Editing a minibinder against a Poribacteria STAS domain protein

The target is a STAS domain-containing protein from a Poribacteria bacterium.

Target sequence: MTTTIRLAGGVPILEPKGKIIGPTGDQLKERLVSEIADAQTSCVLINFEHVYRIDSTGMGALVMVYIEVKRRGGRIGIINVGTKIRSLIVRTQLITLFQYFQDEDAAVAALSNIVNENKPYVQS

Starting minibinder: SRERRRLFRRAFRRLRRIVRKYRLSPEDAEELYDLFFNISSGILREAGGDVEALREGHRVLIRRLSLAAREARRAAEQ

Structure prediction before any mutation:
Amino acid sequence: MTTTIRLAGGVPILEPKGKIIGPTGDQLKERLVSEIADAQTSCVLINFEHVYRIDSTGMGALVMVYIEVKRRGGRIGIINVGTKIRSLIVRTQLITLFQYFQDEDAAVAALSNIVNENKPYVQS
Amino acid sequence: SRERRRLFRRAFRRLRRIVRKYRLSPEDAEELYDLFFNISSGILREAGGDVEALREGHRVLIRRLSLAAREARRAAEQ
Repeated sequence: MTTTIRLAGGVPILEPKGKIIGPTGDQLKERLVSEIADAQTSCVLINFEHVYRIDSTGMGALVMVYIEVKRRGGRIGIINVGTKIRSLIVRTQLITLFQYFQDEDAAVAALSNIVNENKPYVQS
Repeated sequence: SRERRRLFRRAFRRLRRIVRKYRLSPEDAEELYDLFFNISSGILREAGGDVEALREGHRVLIRRLSLAAREARRAAEQ
């Protein structure tokens, strides 16, 4: 599994490819925490377009990603969640931990506004 | 560690109370137990030695599973 990282509108976008299970969930968490720290932002977007499987252990990793982002006052947006993965997230009621967007443009617009409002150096 | 086991056992006791509260079928209860054990395993691994993160992760998990149990009860009554 690989994870591509890019920036749009000041928002880090993580694009994991493959499965989010046990060890690959660890990799996703480590990448996300590093990007939040480096960008000094509390908001991130995860693009699930190329994720074809997540198991319950991977869901545990996503809970811990949420905890870390929440500690920093931030939010996790998600886009392109396939039907099977969406069903698991809804069934476990973990969907309310993440903010769903229709597409990347909508997510970046919403998350950029939060980043700008929460910049620690300039009060908004 | 003792604190990790204690937190796990506390969360599991809360899950048992939730299963009783919503009078879930054996099938629905088994699904919630399976979800708890597997998701908790991920939380335990990712928290490492961070006890506060571990505590909060299990609190989040139990709150979500309580919502899932309520939904399972509602669906069974439809």

Nothing here was measured: all structures and binding effects come from a model.

What happens with I39F, which puts an aromatic ring in the binder's second helix? Prediction: computed binding goes down sharply. Ile39 rests against the target's Ser56 and Met59, but with Phe39 the model cannot place the binder reliably. The ring may be too bulky for this spot. The starting design remains the template, the best design so far and the base for the next edit.

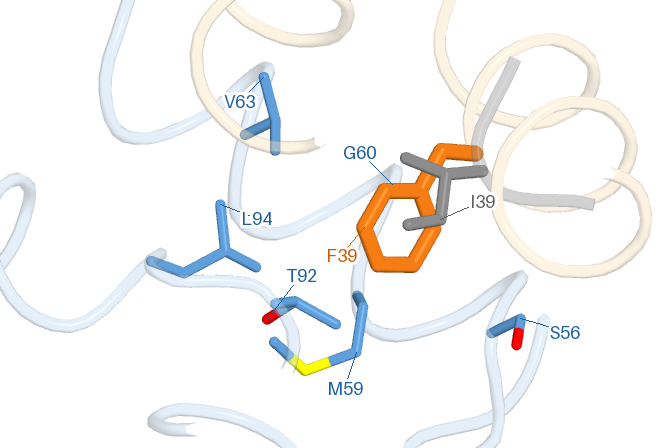
I39F near the target's Ser56, Met59 and Val63, with the old side chain gray, the new one orange and target residues blue. Each close-up shows one of several predicted models, with close polar atoms joined by dashes; the text counts only contacts that most of the models share.

How does A53L, in the third helix, compare? Prediction: the modelled interaction gets weaker. Ala53 only grazes the target's Met64 and Arg71. Leucine settles against Met64 and the binder's Val60 gains contact with the target's Ile67, but the salt bridge from the binder's Asp50 to the target's Arg71 disappears. That loss may outweigh the added nonpolar contact, and Ala53 stays.

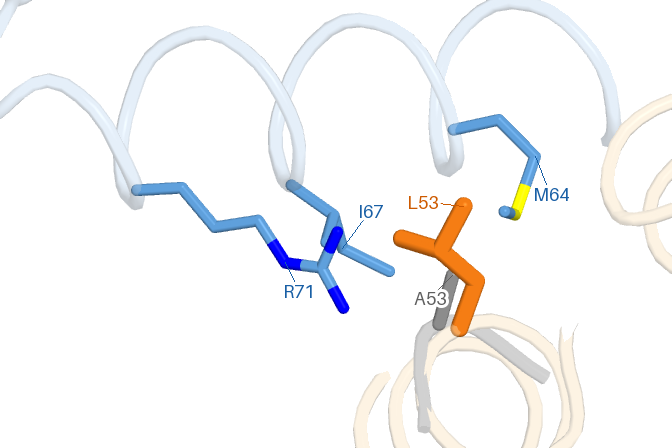
A53L beside the target's Met64, Ile67 and Arg71.

What does E46Y do in the second helix? Prediction: computed binding is about unchanged. Glu46 lies against the target's Ala61 and Met64 and hydrogen-bonds to the backbone of Asp26, but also sits near that residue's negative charge. Tyrosine removes the repulsion, hydrogen-bonds to the target's Gly22 backbone instead, and spreads onto Gly25, Thr57 and Gly60. The binder's Ile43 loses its contact with Gly60, so gains and losses may cancel. The template is unchanged.

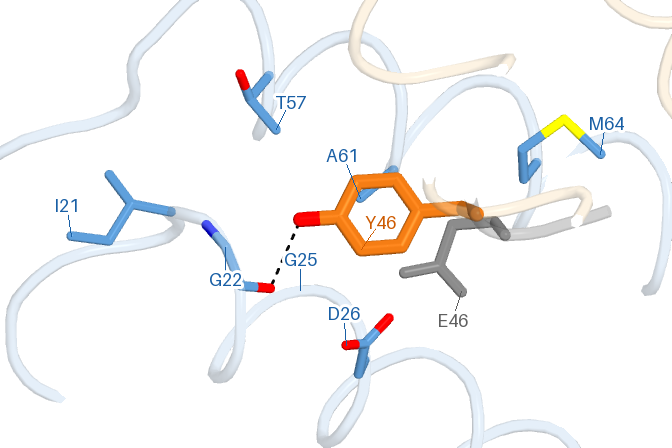
E46Y among the target's Gly22, Asp26, Thr57, Ala61 and Met64.

And E46F, the same ring without its hydroxyl? Prediction: this variant is level with the template by the score. Phenylalanine covers the same target surface as tyrosine without the hydrogen bond to Gly22, suggesting that bond adds little. The binder's Ile43 and Arg45 lose their contacts with the target's Gly60 and Gly22, respectively, so the ring seems to take over its neighbors' work. The edit is not kept.

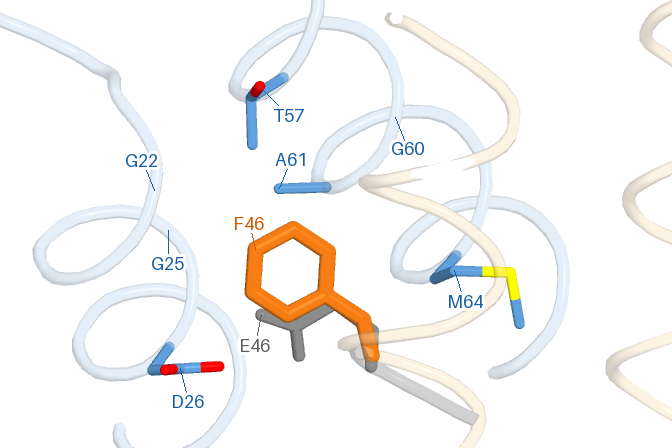
E46F among the target's Gly22, Asp26, Gly60, Ala61 and Met64.

What follows from R45E, a charge reversal one position earlier? Prediction: binding is expected to be weaker. Arg45 lies against the target's Gly22 and forms a salt bridge with Asp26. The glutamate variant has no dependable docked structure, but swapping attraction to Asp26 for repulsion is a plausible cause. Arg45 stays.

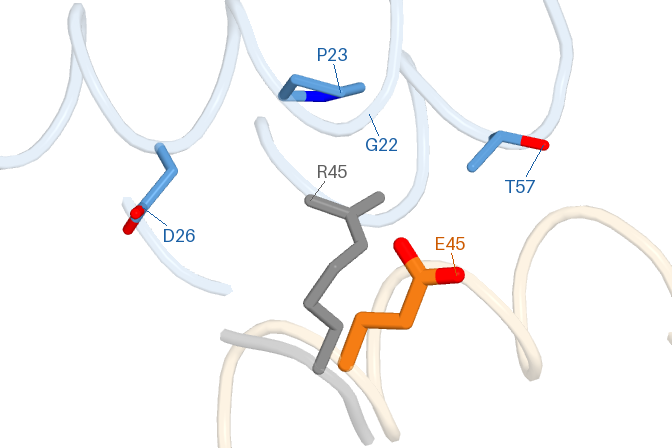
R45E near the target's Gly22, Pro23 and Asp26.

How does E46A, which trims the side chain to a methyl group, fare? Prediction: computed binding goes up by a large margin. Alanine keeps glutamate's contacts with the target's Ala61 and Met64 and the backbone hydrogen bond to Lys29, while giving up both the hydrogen bond and the repulsion at Asp26. Elsewhere, the binder's Arg64 loses touch with the target's Leu97. The aromatic residues also removed the charge, without benefit, so small size probably matters too, perhaps letting the helix seat more comfortably. This variant becomes the template.

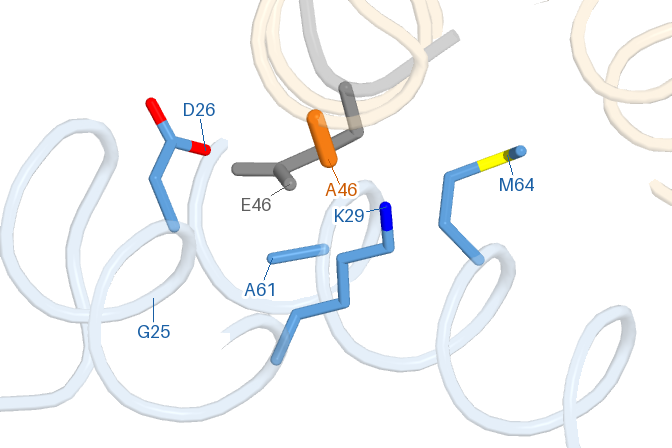
E46A beside the target's Asp26, Lys29, Ala61 and Met64.

What about F37V, earlier in the second helix? Prediction: the modelled interaction gets stronger. Neither phenylalanine nor valine makes lasting contact with the target here, so the contacts do not explain the gain. The template now carries E46A/F37V.

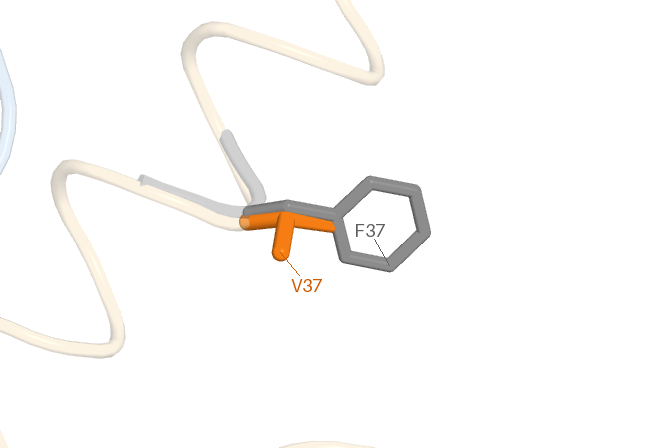
F37V, with no target residue close enough to be drawn.

What is the effect of D50E, in the loop between the second and third helices? Prediction: the edit is computed to be unfavorable. Asp50 forms a salt bridge with the target's Arg71, despite lying near the like-charged Glu68. Glutamate has the same charge and an extra methylene, yet holds no persistent target contact. Although the binder's Val60 picks up the target's Ile67, the lost bridge seems to matter more, and Asp50 stays.

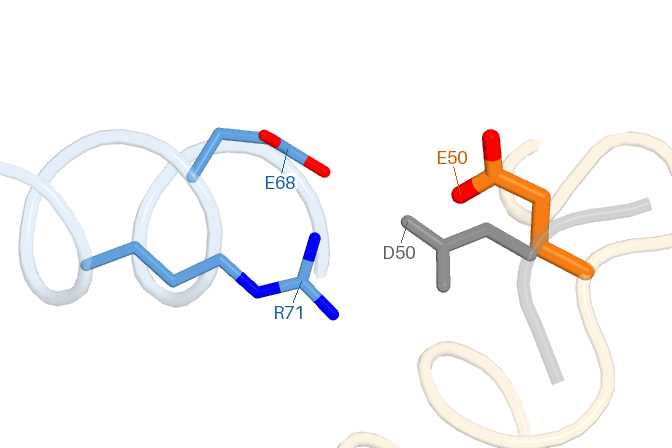
D50E near the target's Glu68 and Arg71.

How does D50Y do at the same loop position? Prediction: computed binding goes down steeply. Tyrosine escapes the repulsion from the target's Glu68, but loses the bridge to Arg71 and finds no stable contact in its place. Taken together, the two loop edits suggest that both aspartate's charge and its short reach suit this site. The template stands.

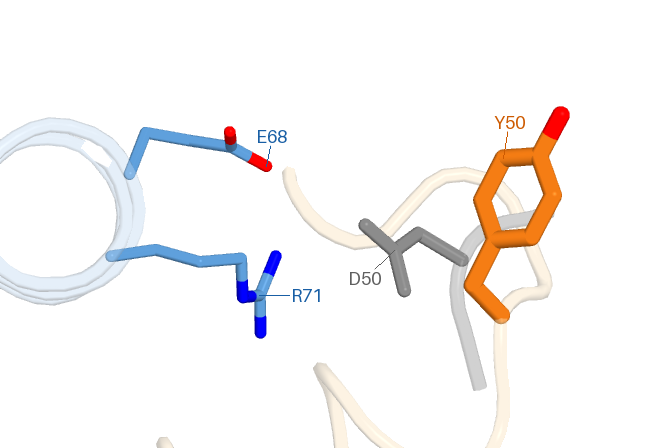
D50Y near the target's Glu68 and Arg71.

What comes of E56N, a shorter, neutral side chain in the third helix? Prediction: this variant is far inferior by the score. Glu56 leans on the target's Ile67 and pairs with Lys70. Asparagine keeps the Ile67 contact but cannot form the salt bridge, which probably costs more than is gained as the binder's Asp50 moves clear of the target's Glu68. Glu56 is retained.

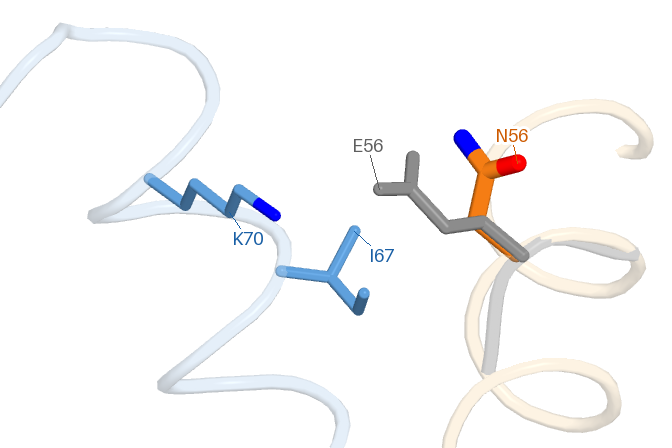
E56N beside the target's Ile67 and Lys70.

What does R64L, further along that helix, bring? Prediction: computed binding goes up. The binder's Arg64 touches the target's Gln93 and Leu94 and hydrogen-bonds to Thr96. Leucine gives up that bond, keeps Gln93 and Leu94, and adds Leu97. The binder's Glu56 also gains a salt bridge to the target's Arg71, and Val60 meets the target's Tyr66. A nonpolar side chain likely suits this leucine-rich patch better than a charged one. The template becomes E46A/F37V/R64L.

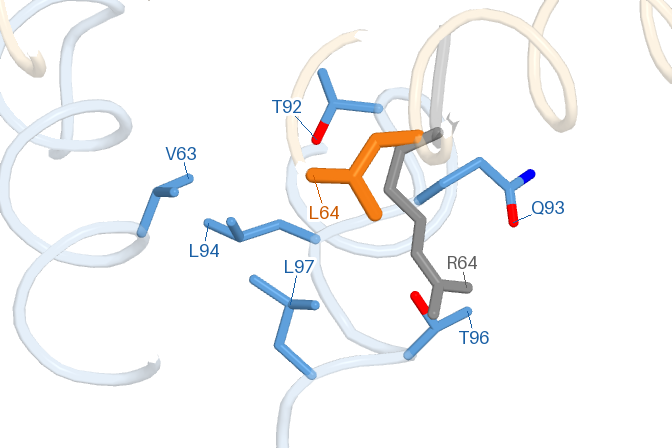
R64L among the target's Gln93, Leu94, Thr96 and Leu97.

How does E52Q, which removes a charge early in the third helix, turn out? Prediction: the modelled interaction holds roughly steady. Glutamate and glutamine alike only brush the target's Arg71, so this charge appears too peripheral to matter much. The edit is not carried forward.

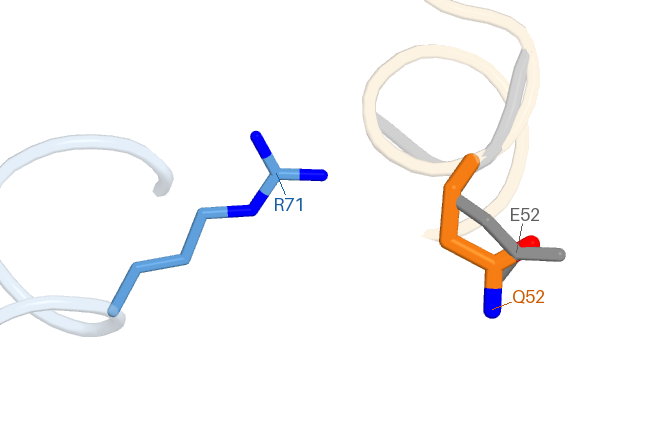
E52Q near the target's Arg71.

What happens with A47M, near the end of the second helix? Prediction: binding is expected to be much weaker. Ala47 has only a glancing contact with the target's Met64, and methionine trades it for an equally faint one with Lys29. These contacts do not account for so large a drop, though the longer side chain may disturb how the binder sits. Ala47 stays.

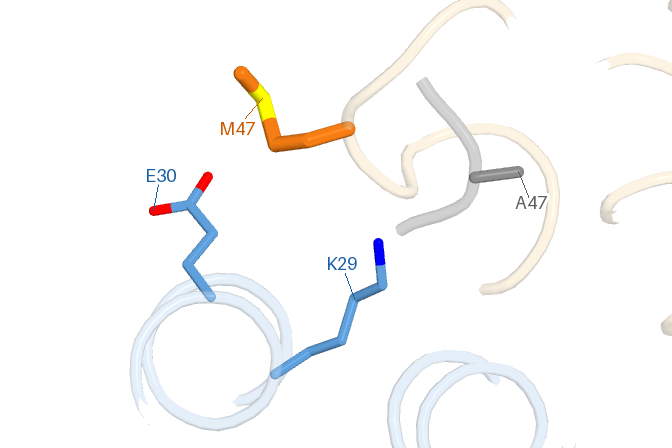
A47M near the target's Lys29 and Glu30, with the old binder overlaid on the new pose.

What does L64I, a swap between isomers, do? Prediction: computed binding stays about where it was. Like leucine, isoleucine nestles against the target's Gln93, Leu94 and Leu97, suggesting that nonpolar character matters more here than branching. The binder's Glu56 regains its bridge to the target's Lys70, while Arg63 hydrogen-bonds to the target's Tyr66 but approaches the like-charged Lys70. With no net gain, the template keeps Leu64.

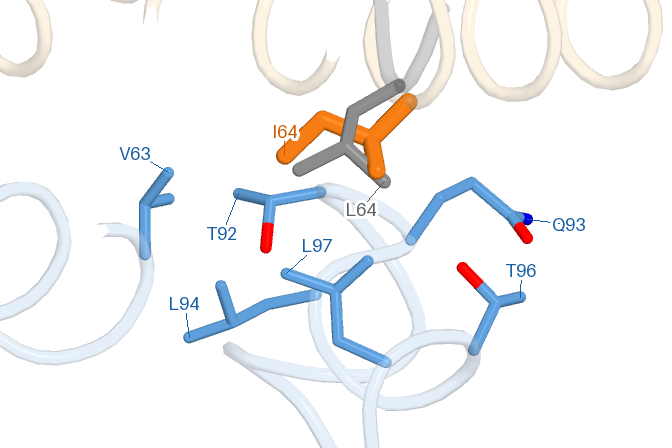
L64I among the target's Gln93, Leu94 and Leu97.

How does V60W, in the middle of the third helix, compare? Prediction: the edit is computed to be strongly unfavorable. Val60 fits against the target's Val63, Tyr66 and Leu97. With tryptophan the model finds no trustworthy binding arrangement, perhaps because the large ring system has no room among them. Val60 remains.

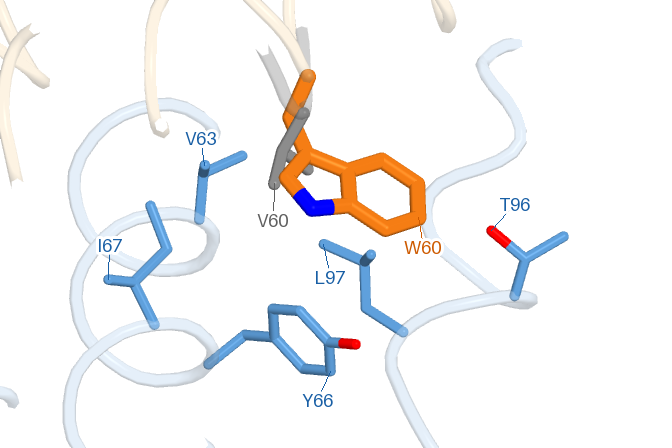
V60W among the target's Val63, Tyr66, Ile67 and Leu97.

What about V60F, with a smaller ring? Prediction: the modelled interaction gets much weaker. The binder's placement is again uncertain, so no new contacts can be read. Phenylalanine is nonpolar like valine, which points to size or shape as the problem against the target's Val63, Tyr66 and Leu97. The template is unchanged.

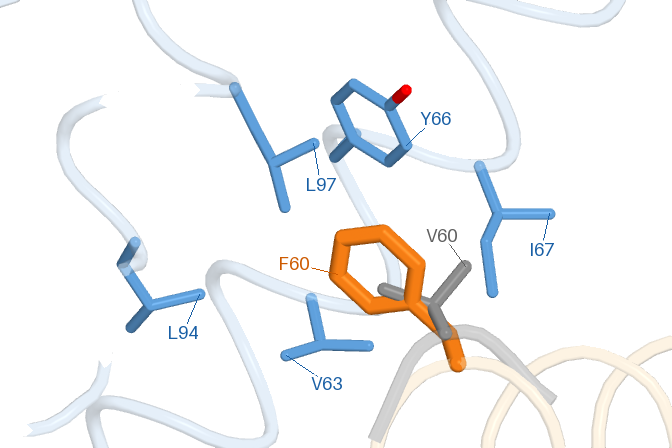
V60F among the target's Val63, Tyr66, Leu94 and Leu97.

And V60G, which removes the side chain altogether? Prediction: computed binding goes down heavily, again without a reliable complex. Glycine cannot supply valine's nonpolar contacts and tends to destabilize helices. Since both rings also fare poorly, the site seems to need a compact side chain that fills it without crowding. Val60 is kept.

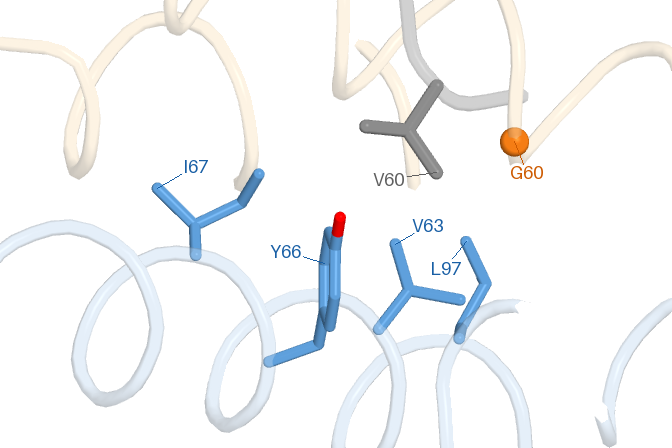
V60G among the target's Val63, Tyr66, Ile67 and Leu97.

The best design overall is E46A/F37V/R64L. Its predicted binding is far stronger than that of the starting design, and its interface is modelled with confidence.

Final minibinder: SRERRRLFRRAFRRLRRIVRKYRLSPEDAEELYDLFVNISSGILRAAGGDVEALREGHRVLIRLLSLAAREARRAAEQ

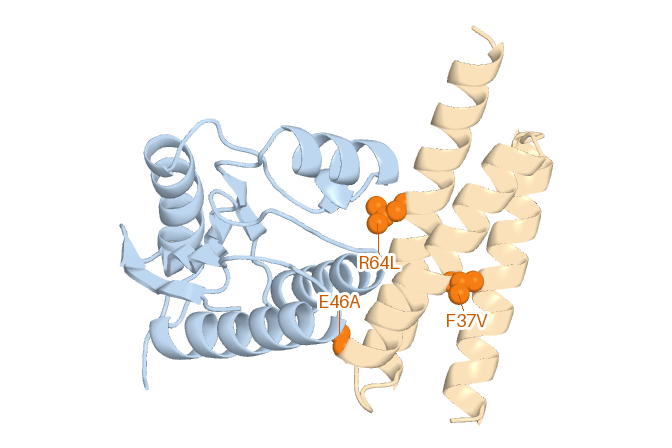
The whole final complex, with the target pale blue, the binder pale orange and the side chains that differ from the start as orange spheres.

For this target, the predictions favor a close-fitting nonpolar face on the binder's second and third helices. They favor isoleucine at binder position 39 against the target's Ser56 and Met59, alanine at 46 against Ala61 and Met64, valine at 60 against Val63, Tyr66 and Leu97, and leucine or isoleucine at 64 against Gln93, Leu94 and Leu97. The binder's Leu35, Asn38, Ile43 and Leu67 also make contact but were never varied, and valine is preferred to phenylalanine at 37 for reasons the interface does not reveal.

Around that face, the predictions favor complementary charges: the binder's Arg45 for the target's Asp26, Asp50 for Arg71, and Glu56 for Lys70 or Arg71. They argue against breaking these pairs, against aromatic rings at binder positions 39 and 60, against glycine at 60, and against replacing the alanines at 47 and 53 with long side chains. At position 46, they reward a small, uncharged residue over one that touches more of the target.